# Side-chain replacements in a minibinder for GDP-mannose pyrophosphatase

The target is a bacterial GDP-mannose pyrophosphatase.

Target sequence: MKPPDDRRARGPTPPVPDAPVSRWPTVSEGSVEPHGIFDLQTLARRSPRTGRIGTYKVLRMAPWVNVIALTPERDVVLIRQYRHGVDAVTLEIPGGLVDPDEAPEAAALRELAEETGYAGPAVRRLGEVEPNPAIQDNVCSTWLVEGARLAGAPRPDDGEHIDVELHPLARVPQLLRDGTIRHALVVAAFQHLWLQRADLTA

Starting binder sequence: MKKYSEEAAPYYFFLAILNRYYKRFKRRGDDESAKEIRKMKKKVYELLKGGFSEERFKALKKEFEDFIKKVKKR

Predicted structure:
């Protein structure tokens, strides 16, 4: 057997095209570390391209919902609240976590009532996104409530301070355009609305 | 499109109250009280699924009020 002849009979190996992108197999899973509203888990995964094993952190999170609530007058129910992550008051739509035994549409109606005091006779699903698939394993579904009216007092959590504002729906494109609304999930929620209800974009 | 009657609104407002107490108990480390609140929330969802009942809803609100009075005595 002559290993040197094999090297001499070849010029540089031409690049081999990579295989299509595929899922990385999990080699091992670390323990799940609770941190309140999320759990942290470290995974060992093997690259299909190189075979190397790396470690990757994933946030295990409950599903999220948000809700576009429209009054009969075509105002949208928006909220202002302080967001610790960006250290700023943001303009958003109501939303929050889905409890383990709770349907997402029920969570949307509960969060609307909790944060704003509004309720409506109908709810439907507009769409779903992955908030940050690079590190989070959850989804956020967007729900539309039409015919929303103030029906009770808001009951925000002690760790929340929320102001409720009605804005004409027709003004939302300007709020998005000028950056008054910057929350990615709120931007996505209005895109879902307009794709499903083009009649509401005027 | 799913429809909810206006009769459901009081149930969602009660769920909001229950959720506020659930979070408060969890922050204080009172897992036993939080567990009782979760049971009451489940009963409210059962009422929403099984049709509205003024008598059963009133009884559940009374159950919650009695529970909170008991916890405050501690």
């Amino acid at each position: 057997m002559k290993p040197p002849d094999d090297r001499r009979a070849r010029g540089p190996t031409p690049p081999v095209p990579d295989a299509p992108v595929s899922r990385w197999p999990t080699v091992s899973e670390g323990s799940v570390e609770p941190h309140g509203i999320f759990d942290l888990q470290t995974l060992a995964r093997r690259s299909p391209r190189t075979g190397r094993i790396g470690t990757y952190k994933v946030l295990r999170m409950a599903p999220w919902v948000n809700v576009i609530a429209l009054t009969p007058e075509r105002d949208v129910v928006l909220i202002r609240q302080y967001r610790h992550g960006v250290d700023a008051v943001t303009l958003e739509i109501p939303g929050g976590l889905v409890d383990p035994d709770e349907a997402p549409e029920a969570a949307a109606l509960r969060e609307l009532a909790e944060e704003t005091g509004y309720a409506g006779p109908a709810v439907r699903r507009l769409g779903e996104v992955e908030p940050n698939p690079a590190i989070q394993d959850n989804v956020c579904s967007t729900w539309l409530v039409e015919g929303a009216r103030l029906a009770g007092a808001p009951r925000p959590d002690d760790g929340e301070h929320i102001d409720v504002e009605l804005h004409p729906l027709a003004r939302v494109p300007q709020l998005l355009r000028d950056g008054t609304i910057r929350h990615a999930l709120v931007v996505a929620a209005f895109q879902h609305l307009w794709l499903q209800r083009a009649d509401l974009t005027a | 499109m799913k429809k909810y009657s206006e009769e459901a609104a009081p149930y969602y407002f009660f769920l909001a109250i229950l959720n506020r107490y659930y979070k408060r108990f969890k922050r204080r480390g009172d897992d036993e009280s939080a567990k009782e609140i979760r049971k009451m929330k489940k009963k409210v969802y059962e009422l929403l699924k099984g049709g509205f009942s003024e008598e059963r809803f009133k009884a559940l609100k009374k159950e919650f009020e009695d529970f909170i009075k008991k916890v405050k005595k501690r």

All structures and binding outcomes here are computational estimates, and none has been measured.

## Candidate 1: tyrosine 4 to tryptophan, phenylalanine 13 to arginine, asparagine 19 to methionine

The binder's Tyr4 lies in its opening loop, and Phe13 and Asn19 in its first helix. The starting design has no reliable docking position, so their partners are unknown. These replacements are predicted to be damaging. The candidate also fails to dock convincingly, leaving no contacts to explain the decline.

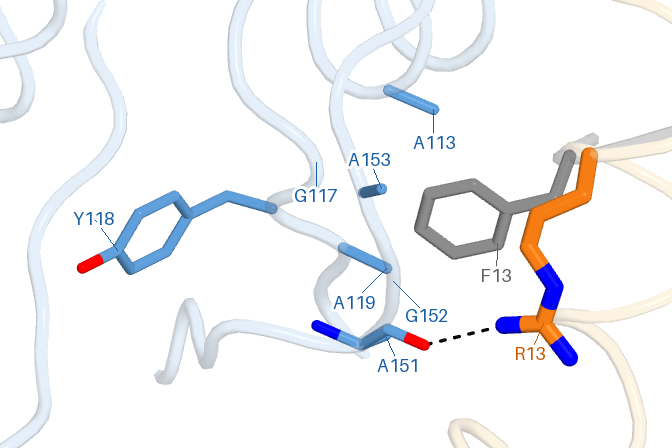
Phenylalanine 13 to arginine near target Ala113, Gly117 and Ala151, with the old side chain gray, the new one orange and target residues blue. Only one of the repeated predictions is pictured each time, with dashes for its possible hydrogen bonds; the text goes by what most predictions agree on, which may be fewer bonds.

## Candidate 2: methionine 1 to tyrosine, tyrosine 12 to tryptophan, arginine 20 to histidine

Again from the starting design, the binder changes at its first residue and two first-helix positions, none with known partners. Predicted affinity falls. Placement remains uncertain and offers no explanation, so the starting design stays.

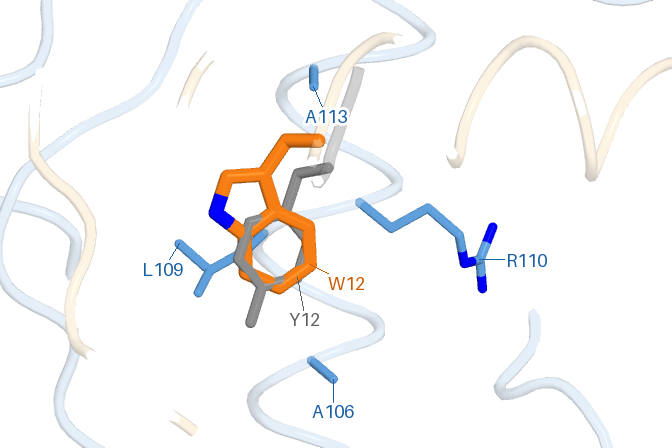
Tyrosine 12 to tryptophan near target Ala106, Leu109 and Arg110.

## Candidate 3: lysine 3 to valine, isoleucine 17 to aspartate, tyrosine 22 to tryptophan

The binder's Lys3 is in the opening loop, and Ile17 and Tyr22 are in the first helix, all without established contacts. The combination is predicted to be advantageous and becomes the best design so far.

A defined complex now emerges. Binder Asp17 packs against target Arg155 and forms a salt bridge with it, while binder Val3 grazes target Pro121 and binder Trp22 finds no lasting partner. The charge pair may help fix the helix in place, although its effect is not isolated.

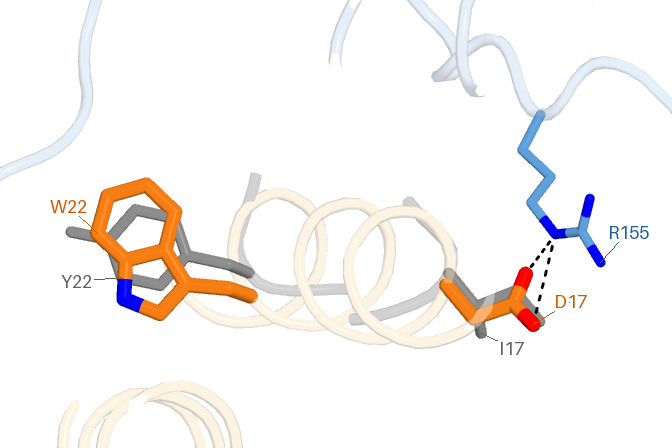
Isoleucine 17 to aspartate and tyrosine 22 to tryptophan, with target Arg155.

## Candidate 4: phenylalanine 13 to tyrosine, arginine 20 to glycine

The binder's Phe13 rests against target Ala113, Gly117, Ala151, Gly152 and Arg155. Binder Arg20 hydrogen-bonds to the backbone of target Pro156. Predicted affinity falls sharply, and the docking becomes unreliable. A patch rich in alanine and glycine may have no place for tyrosine's hydroxyl, while glycine gives up the side-chain hydrogen bond and tends to destabilize helices.

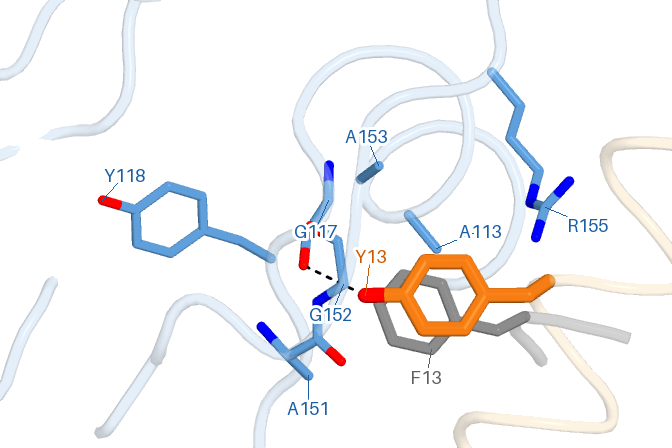
Phenylalanine 13 to tyrosine among target Ala113, Gly117, Gly152 and Arg155.

## Candidate 5: phenylalanine 13 to valine, arginine 27 to asparagine

The binder's Phe13 covers that same patch, and its Arg27, farther along the helix, forms a salt bridge with target Asp158. The pair is predicted to be severely damaging, with no dependable complex. Valine is probably too short to replace the ring, and asparagine lacks the charge for the bridge.

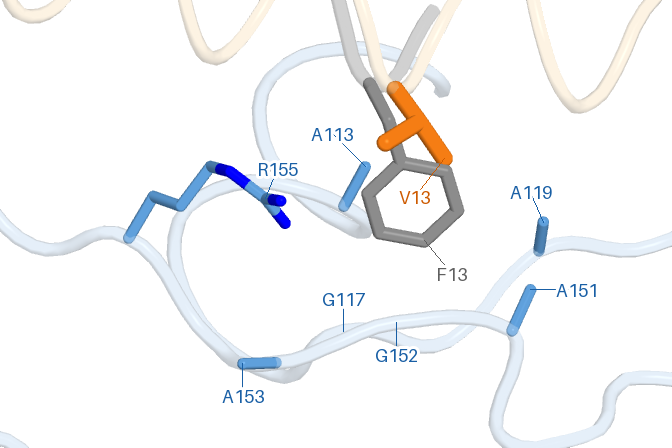
Phenylalanine 13 to valine beside target Ala113, Gly117 and Gly152.

## Candidate 6: tyrosine 12 to phenylalanine, tyrosine 45 to leucine

The binder's Tyr12 packs against Ala106, Leu109 and Arg110 on a target helix. Its Tyr45, in the second helix, touches target Ala106 and Glu102 and hydrogen-bonds to the latter. Predicted affinity rises greatly, and both replacements are carried forward.

Binder Phe12 keeps all three partners, and binder Leu45 lies against target Asp101 and Glu102. The binder's Lys2 and Tyr4 now pack on target Val123, and its Asn19 switches its hydrogen bond from target Glu114 to Asp99. Shedding a hydroxyl against a largely nonpolar surface may let the binder settle better, though either replacement could be responsible.

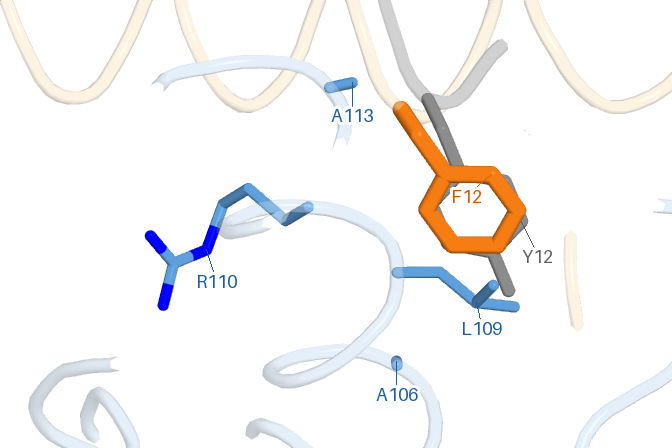
Tyrosine 12 to phenylalanine against target Ala106, Leu109 and Arg110.

## Candidate 7: lysine 2 to proline, phenylalanine 12 to leucine

The binder's Lys2 touches target Glu105 and Val123, sharing a backbone hydrogen bond with the valine. Binder Phe12 spans target Ala106, Leu109 and Arg110. A large fall in predicted affinity follows.

Binder Pro2, which has no backbone amide hydrogen, loses the bond and only brushes its neighbors. Binder Leu12 reaches just Leu109 on the target. Both losses plausibly matter, and new contacts elsewhere apparently cannot compensate.

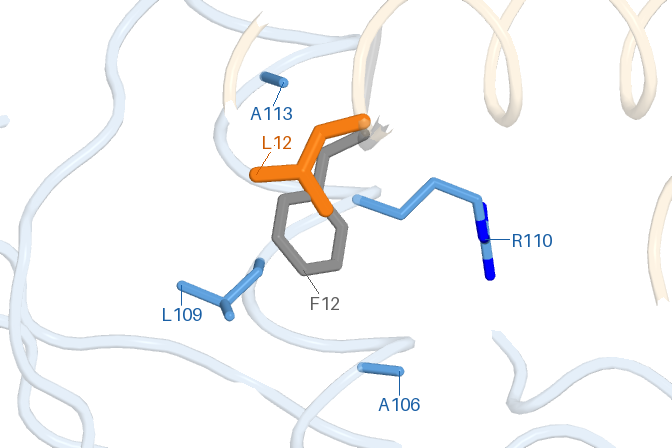
Phenylalanine 12 to leucine near target Ala106, Leu109 and Arg110.

## Candidate 8: phenylalanine 13 to leucine, lysine 41 to leucine

The binder's Phe13 occupies the alanine and glycine patch. Its Lys41, in the second helix, bridges to target Asp99 while lying near the like-charged target Arg110. These replacements are predicted to be highly damaging, and the binder no longer docks reliably. Leucine may be a poor substitute for a flat ring at 13, and it cannot supply a charge at 41.

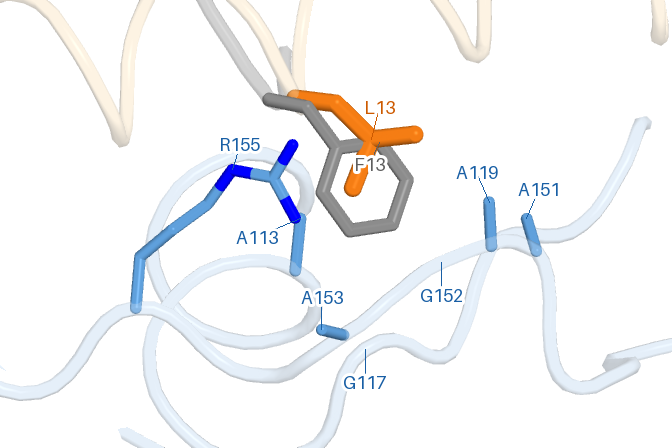
Phenylalanine 13 to leucine near target Ala113, Gly117 and Arg155.

## Candidate 9: lysine 26 to isoleucine, lysine 41 to methionine

The binder's Lys26 has no regular target partner, whereas its Lys41 pairs with target Asp99. Predicted affinity falls steeply.

Binder Ile26 stays off the interface, and binder Met41 hardly reaches target Asp99. The binder's Arg38 takes over that salt bridge, but its Asn19 loses the hydrogen bond to Asp99, and its Arg24 loses a bridge to target Asp158. Together with candidate 8, this suggests that the positive charge at 41 is worth keeping.

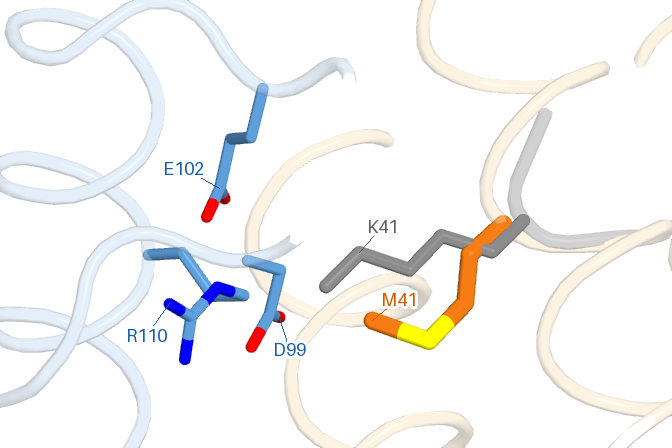
Lysine 41 to methionine with target Asp99, Glu102 and Arg110.

## Candidate 10: alanine 9 to leucine, phenylalanine 13 to methionine, arginine 24 to lysine

Along the binder's first helix, Ala9 skims target Ala119, Phe13 fills its patch, and Arg24 bridges to target Asp158. The set is predicted to be very damaging and yields no trustworthy placement. Flexible methionine may not reproduce the ring's fit, but crowding at 9 or lysine's shorter reach at 24 could also contribute.

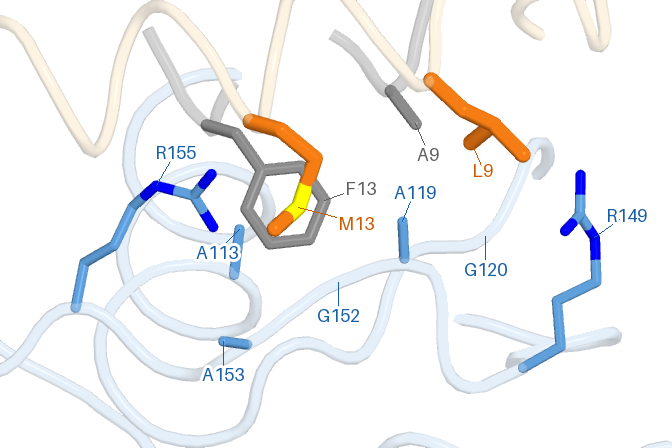
Phenylalanine 13 to methionine and alanine 9 to leucine, near target Ala113, Ala119 and Arg155.

## Candidate 11: leucine 15 to histidine, alanine 16 to isoleucine

The binder's Leu15 leans on target Arg110, and its Ala16 sits against target Glu114 and Arg155. Predicted affinity falls a long way, and the complex loses definition. Isoleucine may be too bulky where the helix approaches the target so closely, and polar histidine may pack less well than leucine.

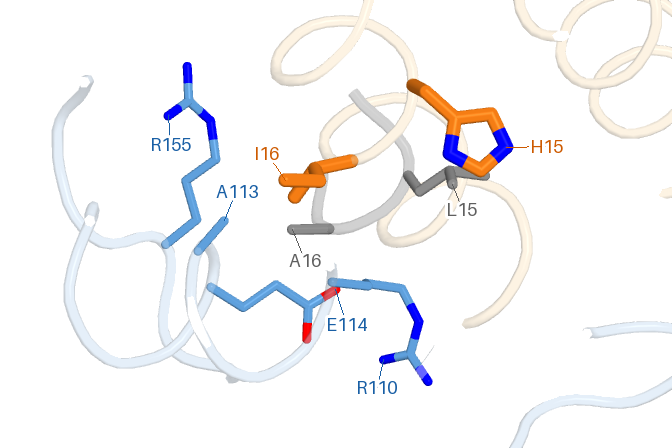
Alanine 16 to isoleucine and leucine 15 to histidine, near target Arg110, Glu114 and Arg155.

## Candidate 12: glutamate 6 to aspartate, alanine 16 to methionine, arginine 27 to phenylalanine

The binder's Glu6 forms a salt bridge with target Arg149, and its Arg27 with target Asp157 and Asp158. Binder Ala16 touches target Glu114 and Arg155. The changes are predicted to be strongly damaging, leaving the docking uncertain. Likely causes include a shortened acid at 6, extra bulk at 16 and the lost charge at 27.

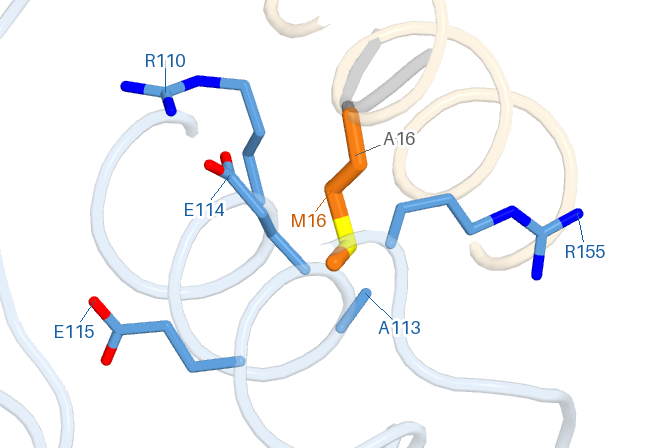
Alanine 16 to methionine, laid onto the earlier design's pose, near target Ala113, Glu114 and Arg155.

## Candidate 13: asparagine 19 to serine, glutamate 55 to lysine

The binder's Asn19 hydrogen-bonds to target Asp99, while its Glu55, in the third helix, has no persistent contact. Predicted affinity rises, making this the best design so far.

Binder Ser19 preserves the bond and also packs against target Arg110. The binder's Trp22 now meets target Pro100, and its Arg38 bridges to target Asp101, although a little packing is lost elsewhere. The smaller serine may allow a closer fit. Binder Lys55 stays clear of the target but could help by complementing the site's overall acidity.

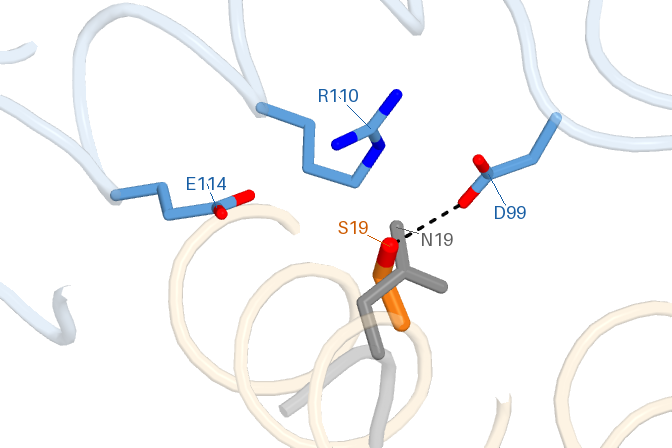
Asparagine 19 to serine with target Asp99, Arg110 and Glu114.

## Candidate 14: lysine 2 to arginine, lysine 23 to arginine, glutamate 36 to lysine

The binder's Lys2 holds its backbone bond to target Val123. Its Lys23 bridges to target Glu114, close to target Arg110, and its Glu36 has no stable partner. This trio is predicted to be advantageous and is retained.

Binder Arg2 keeps the backbone bond, packs on target Val123 and Glu105, and adds a salt bridge to the latter. Binder Arg23, still near target Arg110, now bridges to both Glu114 and Asp157 on the target. Binder Lys36 makes no lasting contact. Arginine's longer reach and broad charged tip probably help it engage more acids, though the three effects cannot be separated.

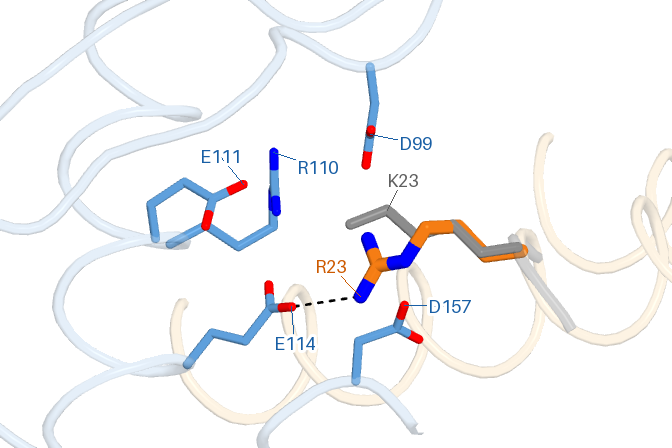
Lysine 23 to arginine among target Arg110, Glu114 and Asp157.

## Candidate 15: lysine 26 to methionine, lysine 42 to arginine, serine 53 to asparagine

The binder's Lys26 and Lys42 lie in helices and its Ser53 in a loop, none consistently touching the target. The replacements are predicted to be tolerated, with affinity about unchanged, and are not kept. Binder Arg42 gains packing and a salt bridge with target Asp101, while the other two remain unengaged. That acid already pairs with binder Arg38, so a second partner may add little.

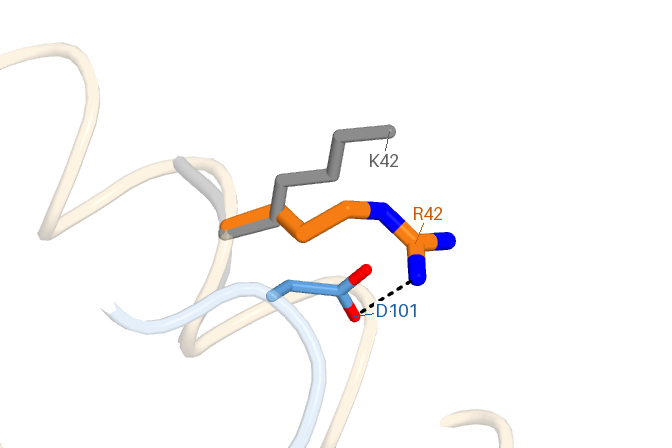
Lysine 42 to arginine beside target Asp101.

## Candidate 16: alanine 16 to glutamine, arginine 24 to tyrosine, arginine 38 to lysine

The binder's Ala16 packs on target Glu114, and its Arg24 bridges to target Asp158. Binder Arg38 touches target Pro100 and pairs with target Asp101. Predicted affinity falls heavily, and no convincing complex remains. Every larger residue tried at 16 accompanies such a loss, suggesting a tight space, but the two arginine replacements may share the blame.

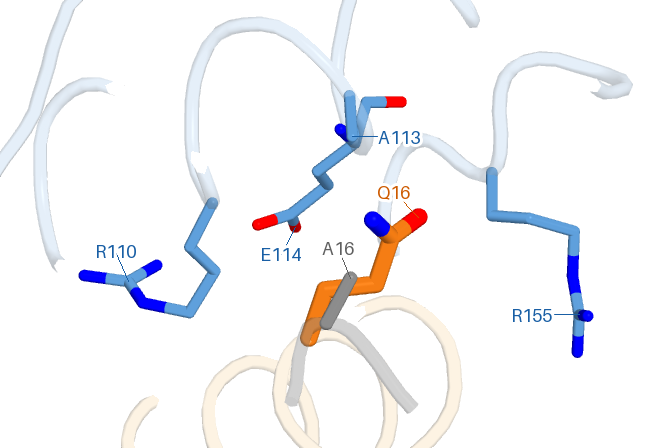
Alanine 16 to glutamine near target Arg110, Glu114 and Arg155.

## What this target wants from a binder

The best design overall is candidate 14, which also carries the replacements from candidates 3, 6 and 13. It has a confidently modelled interface and is predicted to bind far better than the start.

Final binder sequence: MRVYSEEAAPYFFFLADLSRYWRRFKRRGDDESAKKIRKMKKKVLELLKGGFSEKRFKALKKEFEDFIKKVKKR

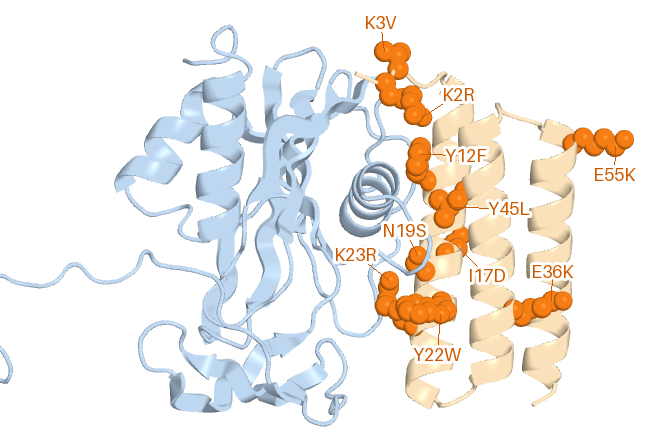
The final complex, with the target pale blue, the binder pale orange and side chains that differ from the start as orange spheres.

The predictions favor phenylalanine at binder positions 12 and 13, one against target Ala106, Leu109 and Arg110, the other on the alanine and glycine patch. Beside them, they favor leucine at 15, a small alanine at 16 and serine at 19, hydrogen-bonded to target Asp99 and Arg110. The binder's opening residues lie along target Pro121 to Arg124, with backbone hydrogen bonds from binder positions 2 and 4.

Around this core, the favored charges complement the target. Binder Asp17 meets target Arg155, while the binder's arginines at 2, 23, 24, 27 and 38 and its Lys41 meet acidic residues. Binder Trp22 and Leu45 add packing on target Pro100 and Glu102, respectively.

The predictions argue against replacing Phe13, enlarging Ala16, putting proline at 2 or leucine at 12, and removing the positive charge at 24, 27 or 41 of the binder. Since every candidate combines replacements, these preferences remain inferences.